The starting design is a 66-residue minibinder with two helices joined by a loop, and its intended partner is a cell division protein from Bacteroidota. As it stands, the model cannot settle on where it sits against that target. All the structures here, and all the effects on binding, come from prediction rather than experiment.

The target sequence is MPKIVLHTKVNAPLEVVFDLARSIDLHQDSLQHTKEKAIAGRTTGLVEEGETVTWEAVHFGIKQQLTSLITDVRPHQFFADELVSGAFKHFRHEHHFSSQEDGSTLMKDIFDYDSPLGWLGHLADFLFLEKYMTRLLEQRNHFLKQTAEDGSWKELPGM

The starting binder is QFDLSADEFAFIKFVIKAAKYILDDEDMNADLSEEEKELIRKLMKFLIRLYRRYMRRRRRRRRRRQ

Predicted starting complex, target first:
């Protein structure tokens, strides 16, 4: 069962980074190459506890849908989303936030997922799927960092 | 080997396409060893054979029902 852990230092206040991580609009903008779009549930603004989002995206030329549920929110500290339906067997994505001594924010992502098809899924994960998922998360986090640091976050809905 | 769910079949198609894309894209495969690339090729070939076997069984079942 793959577990992806990322640490991203963002030179912006905790509140800004926390809200950006919950932004539907930021997520869509960060992964434009997959044509990712929120098509049901909350489709714009900032996600809140108990809400679902249905994402439609294109991966390797295949359109896929994924619905997640926001299960926990602790303001400026933590939130998590979990699989409702989609191509995974299951997943949970934890978002952790803390202030650094220099006024920046450390964002930690823990993404646990499982692929279907037993050993075939595990082989695909080992060879390339885990790396692909890591790259997507890194791209999203890089975009979040840029958006927080250059001030463009002020133009996003709900900010 | 046996009947696949719709989700499992969709995952097989996804993995086949992902493997082709990664093997064809020099930027995506730059960090892969030749050994890792060969394992991806083997996985892809296996899944293509499984996909074709499944599709042949589907066609025979449709013809028998008619």
């Amino acid at each position: 069962m793959p577990k992806i852990v990322l640490h991203t230092k963002v030179n912006a206040p905790l509140e800004v980074v926390f809200d950006l991580a919950r932004s539907i609009d930021l997520h869509q903008d960060s992964l434009q190459h997959t044509k990712e779009k929120a098509i049901a549930g909350r489709t714009t603004g900032l996600v809140e506890e108990g809400e679902t989002v249905t994402w439609e995206a294109v991966h390797f030329g295949i359109k896929q849908q994924l619905t997640s549920l926001i299960t926990d929110v602790r303001p400026h500290q933590f939130f998590a989303d979990e699989l409702v339906s989609g191509a995974f067997k299951h997943f949970r994505h934890e978002h952790h936030f803390s202030s650094q001594e220099d006024g920046s924010t450390l964002m930690k992502d823990i993404f646990d997922y499982d692929s279907p098809l037993g050993w075939l899924g595990h082989l695909a994960d080992f060879l390339f799927l885990e790396k692909y998922m890591t790259r997507l998360l890194e791209q999203r986090n890089h975009f979040l960092k840029q958006t927080a640091e250059d001030g463009s976050w002020k133009e996003l809905p709900g900010m | 080997q046996f009947d696949l769910s719709a989700d499992e079949f969709a995952f097989i198609k996804f993995v086949i396409k992902a493997a082709k894309y990664i093997l064809d894209d020099e930027d995506m495969n730059a960090d892969l060893s030749e050994e890792e690339k060969e394992l991806i090729r083997k996985l892809m070939k296996f899944l293509i054979r499984l996909y074709r076997r499944y599709m042949r069984r589907r066609r025979r079942r449709r013809r028998r029902r008619q």

Each variant carries mutations in the binder and is compared with the template, the best design up to that point.

The Leu4Phe form of the binder is predicted to grip the target about as tightly as the starting design. This puts an aromatic ring in the loop ahead of the first helix, but the binder's placement is uncertain with either residue, and Leu4 stays.

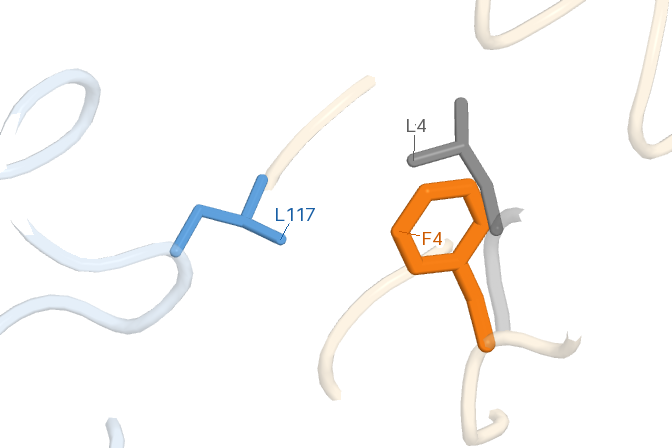
Leu4Phe near target Leu117, with the old side chain in gray, the new one in orange and the target's residues in blue. These views use one predicted model apiece and draw its polar contacts as dashes; the text goes by what most predictions agree on, which may be fewer bonds.

For this binder, Phe14Val/Ala19Ile/Glu36Ala is predicted to hinder binding. The first helix loses a ring and gains two beta-branched residues, which generally suit helices poorly, while the second loses a charge. With no reliable complex to inspect, I cannot say which matters. The template is unchanged.

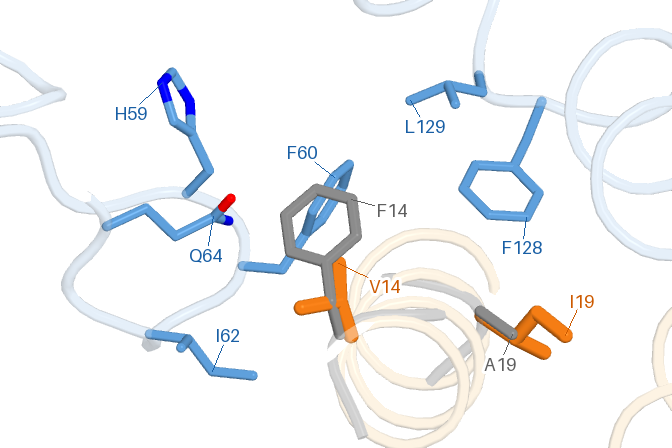
Phe14Val and Ala19Ile with target His59, Phe60, Ile62, Gln64, Phe128 and Leu129.

Following Leu32Met, the binder is expected to bind about as strongly as before. One hydrophobic side chain replaces another in the connecting loop, the docking remains unresolved, and Leu32 is retained.

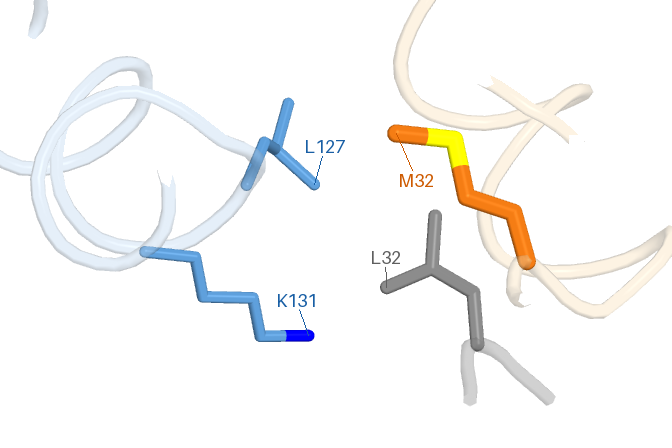
Leu32Met with target Leu127 and Lys131.

Val15Ala/Ala18Glu, applied to the template, yields a looser predicted binder. The pair trims hydrophobic bulk and adds a negative charge on one face of the first helix. Neither design docks convincingly, so contacts offer no explanation, and the pair is dropped.

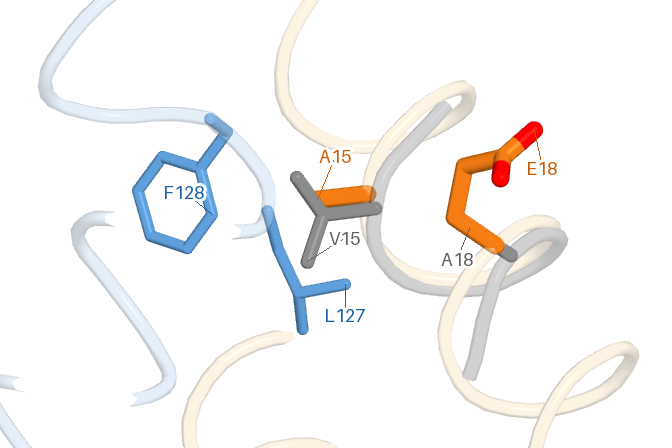
Val15Ala/Ala18Glu with target Leu127 and Phe128, the old binder laid onto the new pose.

With Glu8Asp, computed binding holds roughly steady against the template. The acidic side chain near the start of the first helix becomes a carbon shorter, and the binder still has no definite seat. Glu8 stays.

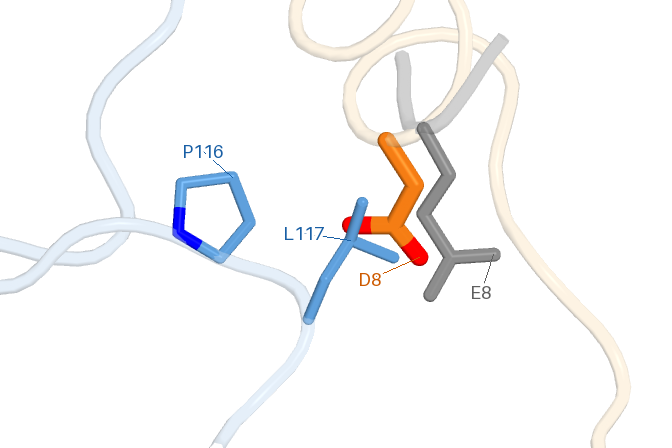
Glu8Asp with target Pro116 and Leu117.

For Ala18Met, the model expects binding to stay about level. A long, flexible, nonpolar side chain in the first helix shows no cost, although that says little about the room available while the placement is so uncertain. Ala18 is kept.

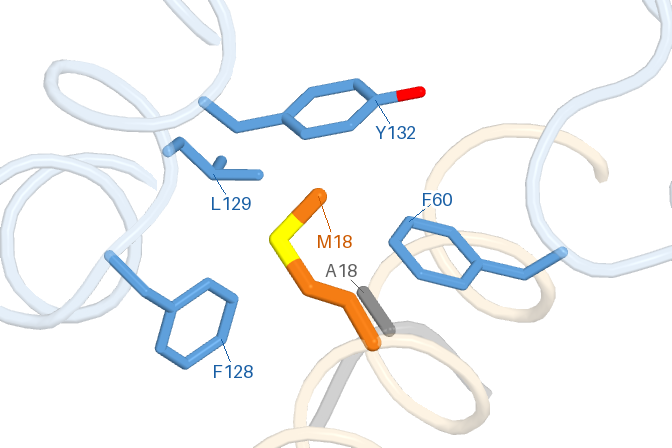
Ala18Met with target Phe60, Phe128, Leu129 and Tyr132.

The Tyr21Phe form is predicted to hold the target about as tightly as the template. Removing the hydroxyl from this ring in the first helix does nothing to settle the docking, so the starting design remains the template.

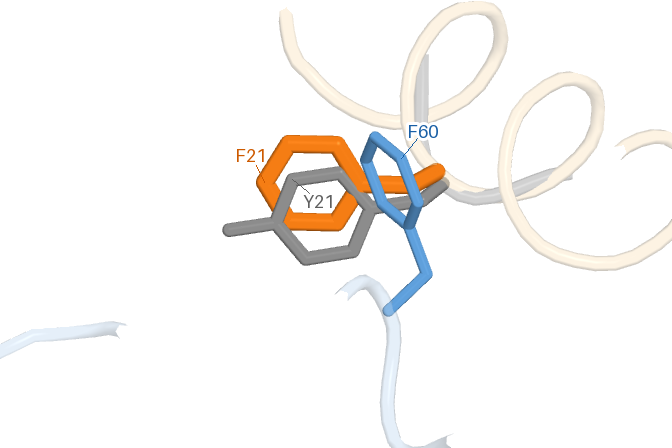
Tyr21Phe with target Phe60.

For this binder, Met28Ala helps predicted binding. The model now places the binder with confidence, yet Ala28, in the connecting loop, makes no consistent contact with the target. The benefit is presumably indirect, perhaps through how the loop lets the helices arrange themselves. This variant becomes the template.

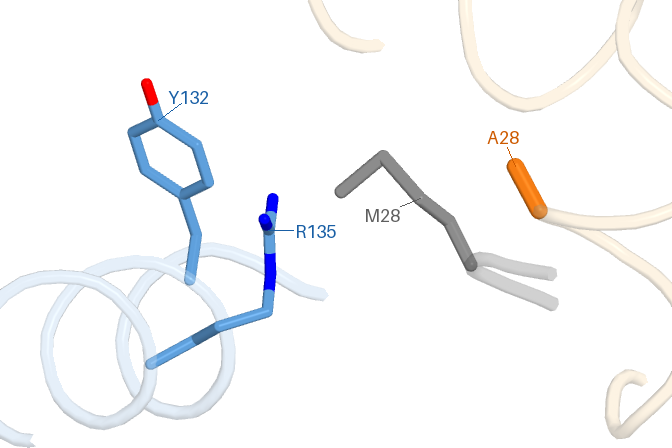
Met28Ala with target Tyr132 and Arg135.

Following Val15Thr/Ile40Thr, the binder is predicted to bind much more strongly. Val15, in the first helix, lay against target Ala124 and Phe128, and Ile40, in the second, against target Leu127 and Phe128. Each threonine keeps only Phe128, and binder Phe14 also loses touch with target Gln64. The shrinking contacts do not explain the gain. Threonine still offers the ring a methyl group, and a less bulky pair may let it nestle better between the helices, but I cannot separate the two mutations. Both enter the template.

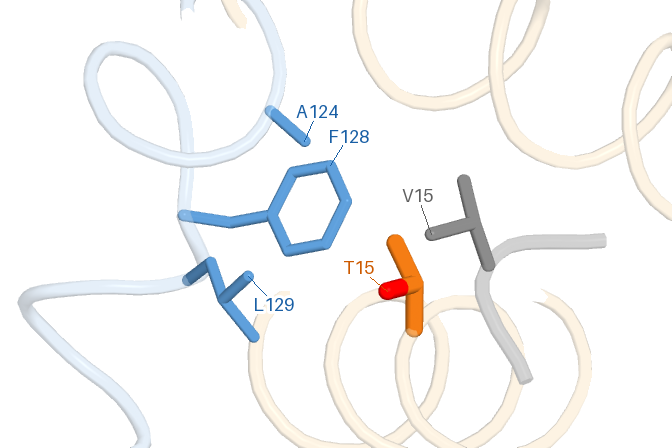
Val15Thr with target Ala124, Phe128 and Leu129.

Phe14Arg/Asp25Ile, applied to this template, gives a far looser binder in the prediction. Binder Phe14 rested on target Leu129 and Tyr132, whereas Asp25, in the loop, had no lasting contact. The variant no longer docks reliably. Forcing a charge onto that hydrophobic surface is the likelier cause, though the loop mutation could contribute. Both are discarded.

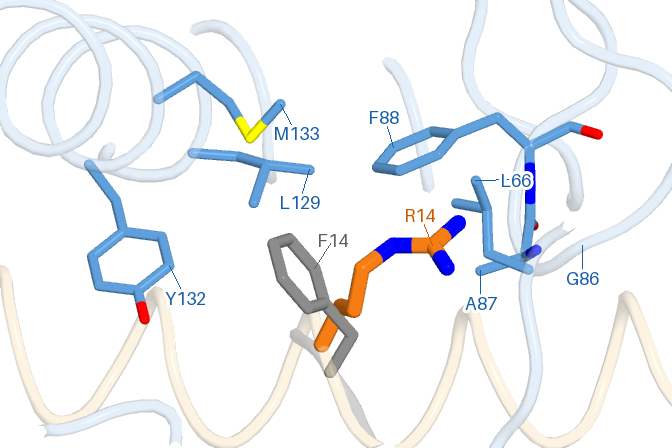
Phe14Arg with target residues including Phe88, Leu129, Tyr132 and Met133, the variant laid onto the earlier design's pose.

With Asp7Gly, predicted binding improves over the template. Asp7, early in the first helix, pressed against Gly86 in a target loop, and the glycine only grazes Gly86 and Ala87. Glycine usually costs helix stability, so I suspect the gain comes from clearing a carboxylate away from a loop that offers it no positive partner. Gly7 is carried forward.

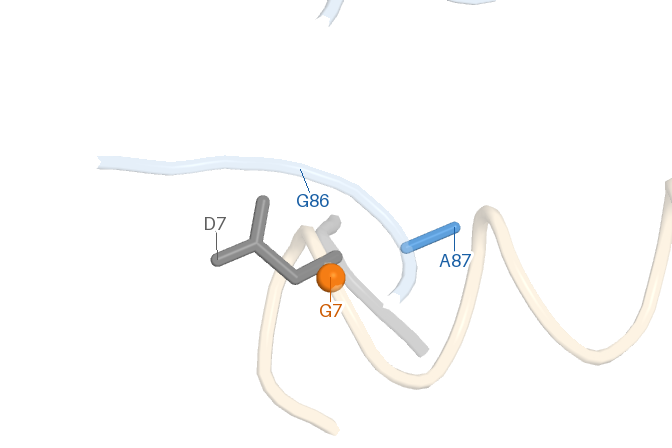
Asp7Gly with target Gly86 and Ala87.

For Glu8Asp/Tyr21Leu/Leu47Met, the model expects binding to fall. Asp8 still meets target Leu117, and Leu21 still meets target Phe60. In the second helix, Met47 lies more fully against target Leu117 and Leu120, which Leu47 only brushed, but binder Thr15 loses target Phe128. That hints at a shift in seating, and leucine may be a poorer partner for Phe60 than a ring was. Glu8Asp was neutral alone, but in a binder with no settled placement, so it cannot be cleared. None is kept.

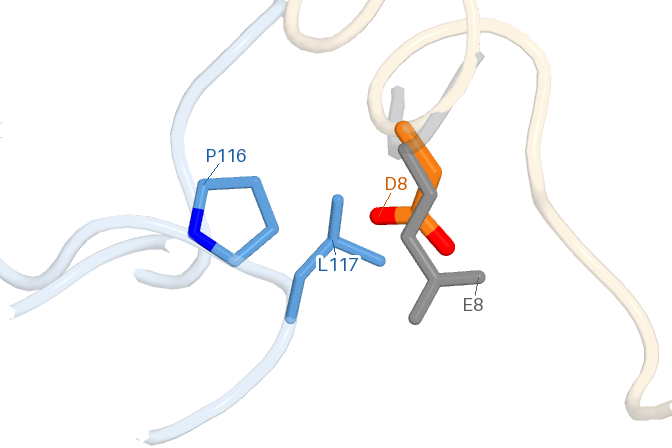
Glu8Asp with target Pro116 and Leu117.

The Leu4Trp/Phe14Tyr/Thr40Arg form is predicted to grip the target far less tightly. In the template, Leu4 skims target Leu117, Phe14 lies among target His59, Phe60, Leu129 and Tyr132, and Thr40 touches target Phe128. With all three enlarged, the model loses track of the binding site. A buried hydroxyl at 14 or a long, charged side chain at 40 could each be responsible, and the tryptophan is not excluded. The template stands.

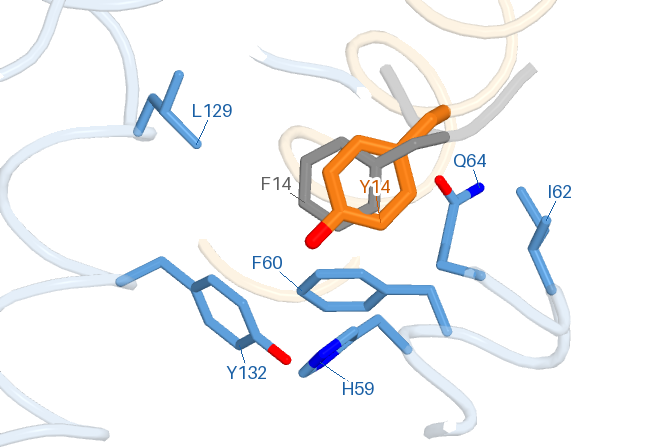
Phe14Tyr with target His59, Phe60, Ile62, Gln64, Leu129 and Tyr132.

For this binder, Leu43Phe/Phe46Met is expected to hinder binding severely. Both positions are in the second helix. Leu43 sat on target Leu123, Ala124 and Phe128, and Phe43 reaches Leu120 and Leu127 as well. Met46 keeps the contact Phe46 made with target Leu120 and adds Trp119. Meanwhile, binder Leu39 picks up target Leu123, and binder Glu36 lets go of target Leu127. Touching more of the target need not mean fitting it better: the ring at 43 may wedge the helix out of position, or the ring at 46 may be missed. The pair is rejected.

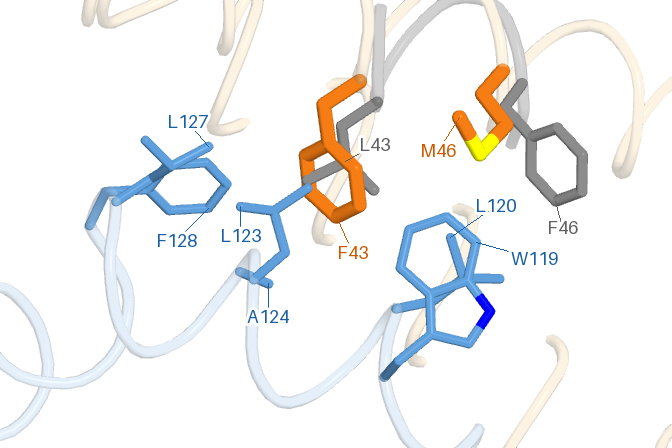
Leu43Phe/Phe46Met with target Trp119, Leu120, Leu123, Ala124, Leu127 and Phe128.

Following Phe11Ile/Ile22Leu, predicted binding is much weaker. Binder Phe11 filled a niche formed by target Ser115, Pro116, Leu117, Gly121 and Leu129, while Ile22, farther along the first helix, touched target Phe128. The variant has no dependable placement. A flat ring suits a surface lined by proline and glycine, and isoleucine probably cannot fill the same space, although the change at 22 may share the blame. Neither is retained.

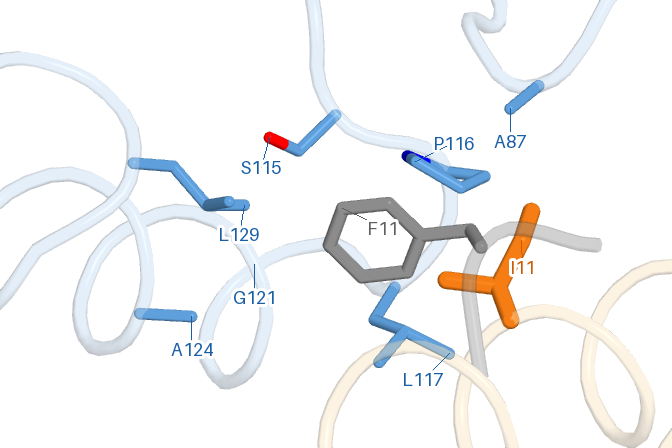
Phe11Ile with target residues including Ser115, Pro116, Leu117, Gly121 and Leu129.

Lys13Arg, applied to the template, yields a roughly equivalent binder by prediction. Lys13, in the first helix, just reaches target Ile62, and arginine lies against it more fully. Both are long and positively charged, and the added contact seems too peripheral to matter. Lys13 stays.

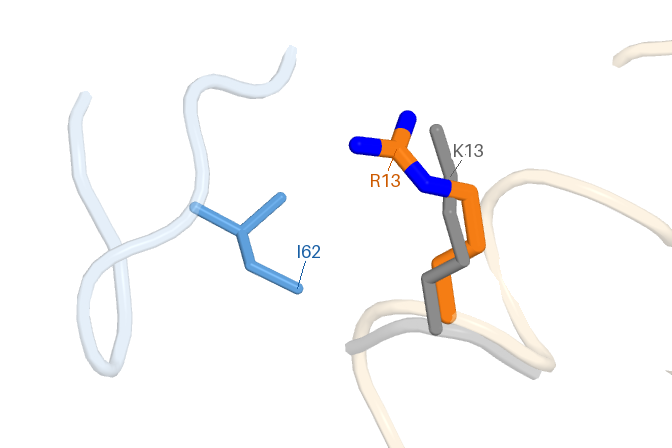
Lys13Arg with target Ile62.

With Ile12Leu/Phe14Met/Ile22Val, computed binding improves on the template. Leu12 keeps the contact with target Leu117, and Val22 the one with target Phe128. Met14 holds on to target His59, Phe60 and Leu129, gives up Tyr132, and gains Ile62 and Gln64 on the strand. Binder Leu47 also settles onto target Leu120. A flexible, nonpolar methionine may follow this uneven surface better than a rigid ring, but no variant isolates it. All three mutations pass into the template.

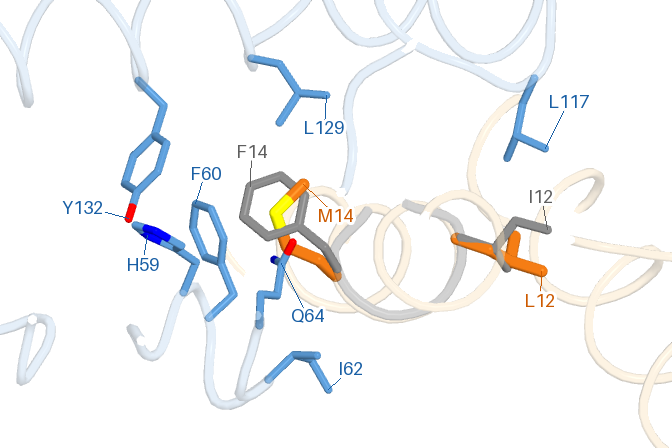
Ile12Leu and Phe14Met with target His59, Phe60, Ile62, Gln64, Leu117, Leu129 and Tyr132.

For Ala18Glu/Glu34Pro, the model expects binding to drop sharply. Binder Ala18 sat against the rings of target Phe60 and Phe128, while Glu34, at the start of the second helix, had no regular contact. The docking becomes uncertain again. Burying a carboxylate between two phenylalanines should be costly, though the proline could also disturb the backbone. The template is unchanged.

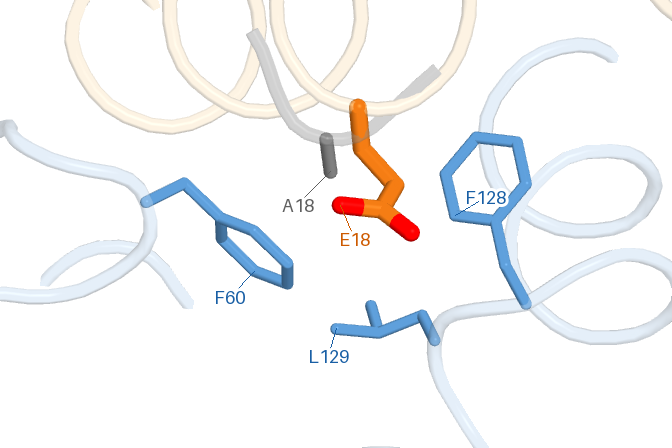
Ala18Glu with target Phe60, Phe128 and Leu129.

The Lys13Arg/Ala18Glu form is predicted to hold the target far less tightly. The template's contacts, Lys13 with target Ile62 and Ala18 with target Phe60 and Phe128, give way to an unresolved complex. Since Lys13Arg alone was neutral on the previous template, Glu18 is the probable cause. Every variant carrying it has fared worse, whereas nonpolar methionine was tolerated in the starting design, which points to charge more than size. This pair is dropped too.

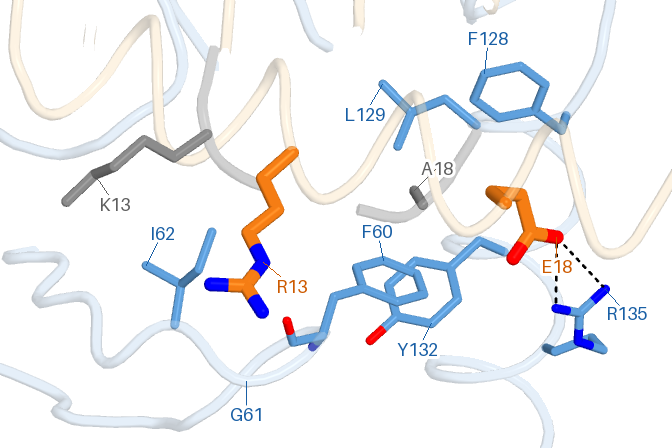
Lys13Arg/Ala18Glu with target residues including Phe60, Ile62, Phe128 and Leu129.

The best design overall is therefore Asp7Gly/Ile12Leu/Phe14Met/Val15Thr/Ile22Val/Met28Ala/Ile40Thr. It is predicted to bind far better than the starting design, and the model is confident of its interface.

Its sequence is QFDLSAGEFAFLKMTIKAAKYVLDDEDANADLSEEEKELTRKLMKFLIRLYRRYMRRRRRRRRRRQ

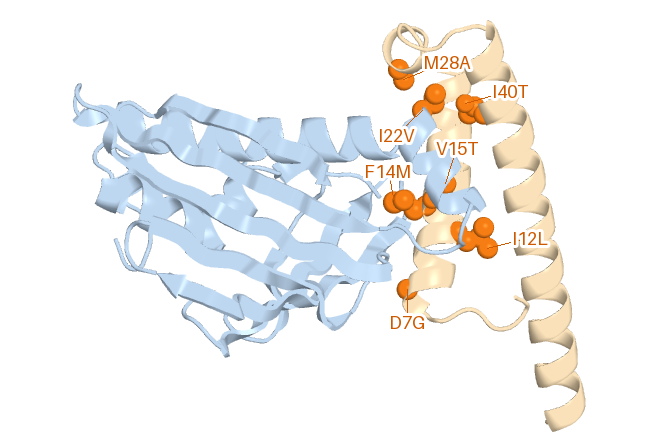
The whole final complex, with the target in pale blue, the binder in pale orange and the side chains that differ from the start as orange spheres.

What the predictions favor against this target is a closely fitted, mostly nonpolar face built from both binder helices. Target Phe128 is the hub, surrounded by binder Thr15, Ala18, Ala19, Val22, Thr40 and Leu43, all uncharged and small to medium in size. In the first helix, the favored arrangement has a phenylalanine at 11 for the niche beside target Pro116 and Gly121, with Glu8 and Leu12 against target Leu117. A nonpolar residue at 14, methionine in the best design, bridges the target's strand and Leu129, while binder Lys13, Lys17 and Tyr21 cover target Ile62 and Phe60. In the second helix, Leu43, Phe46 and Leu47 gather around target Leu120, and Glu36 and Leu39 flank target Leu127. Very small residues are preferred at binder position 7, beside the target's Gly86 loop, and at 28 in the connecting loop.

The clearest thing to avoid is a negative charge at binder position 18. The predictions also argue against polar or charged groups at 14, losing the ring at 11, and extra bulk at 40 or 43, though each of those was tested only alongside other mutations. On this surface, the model appears to reward a good fit more than added contact.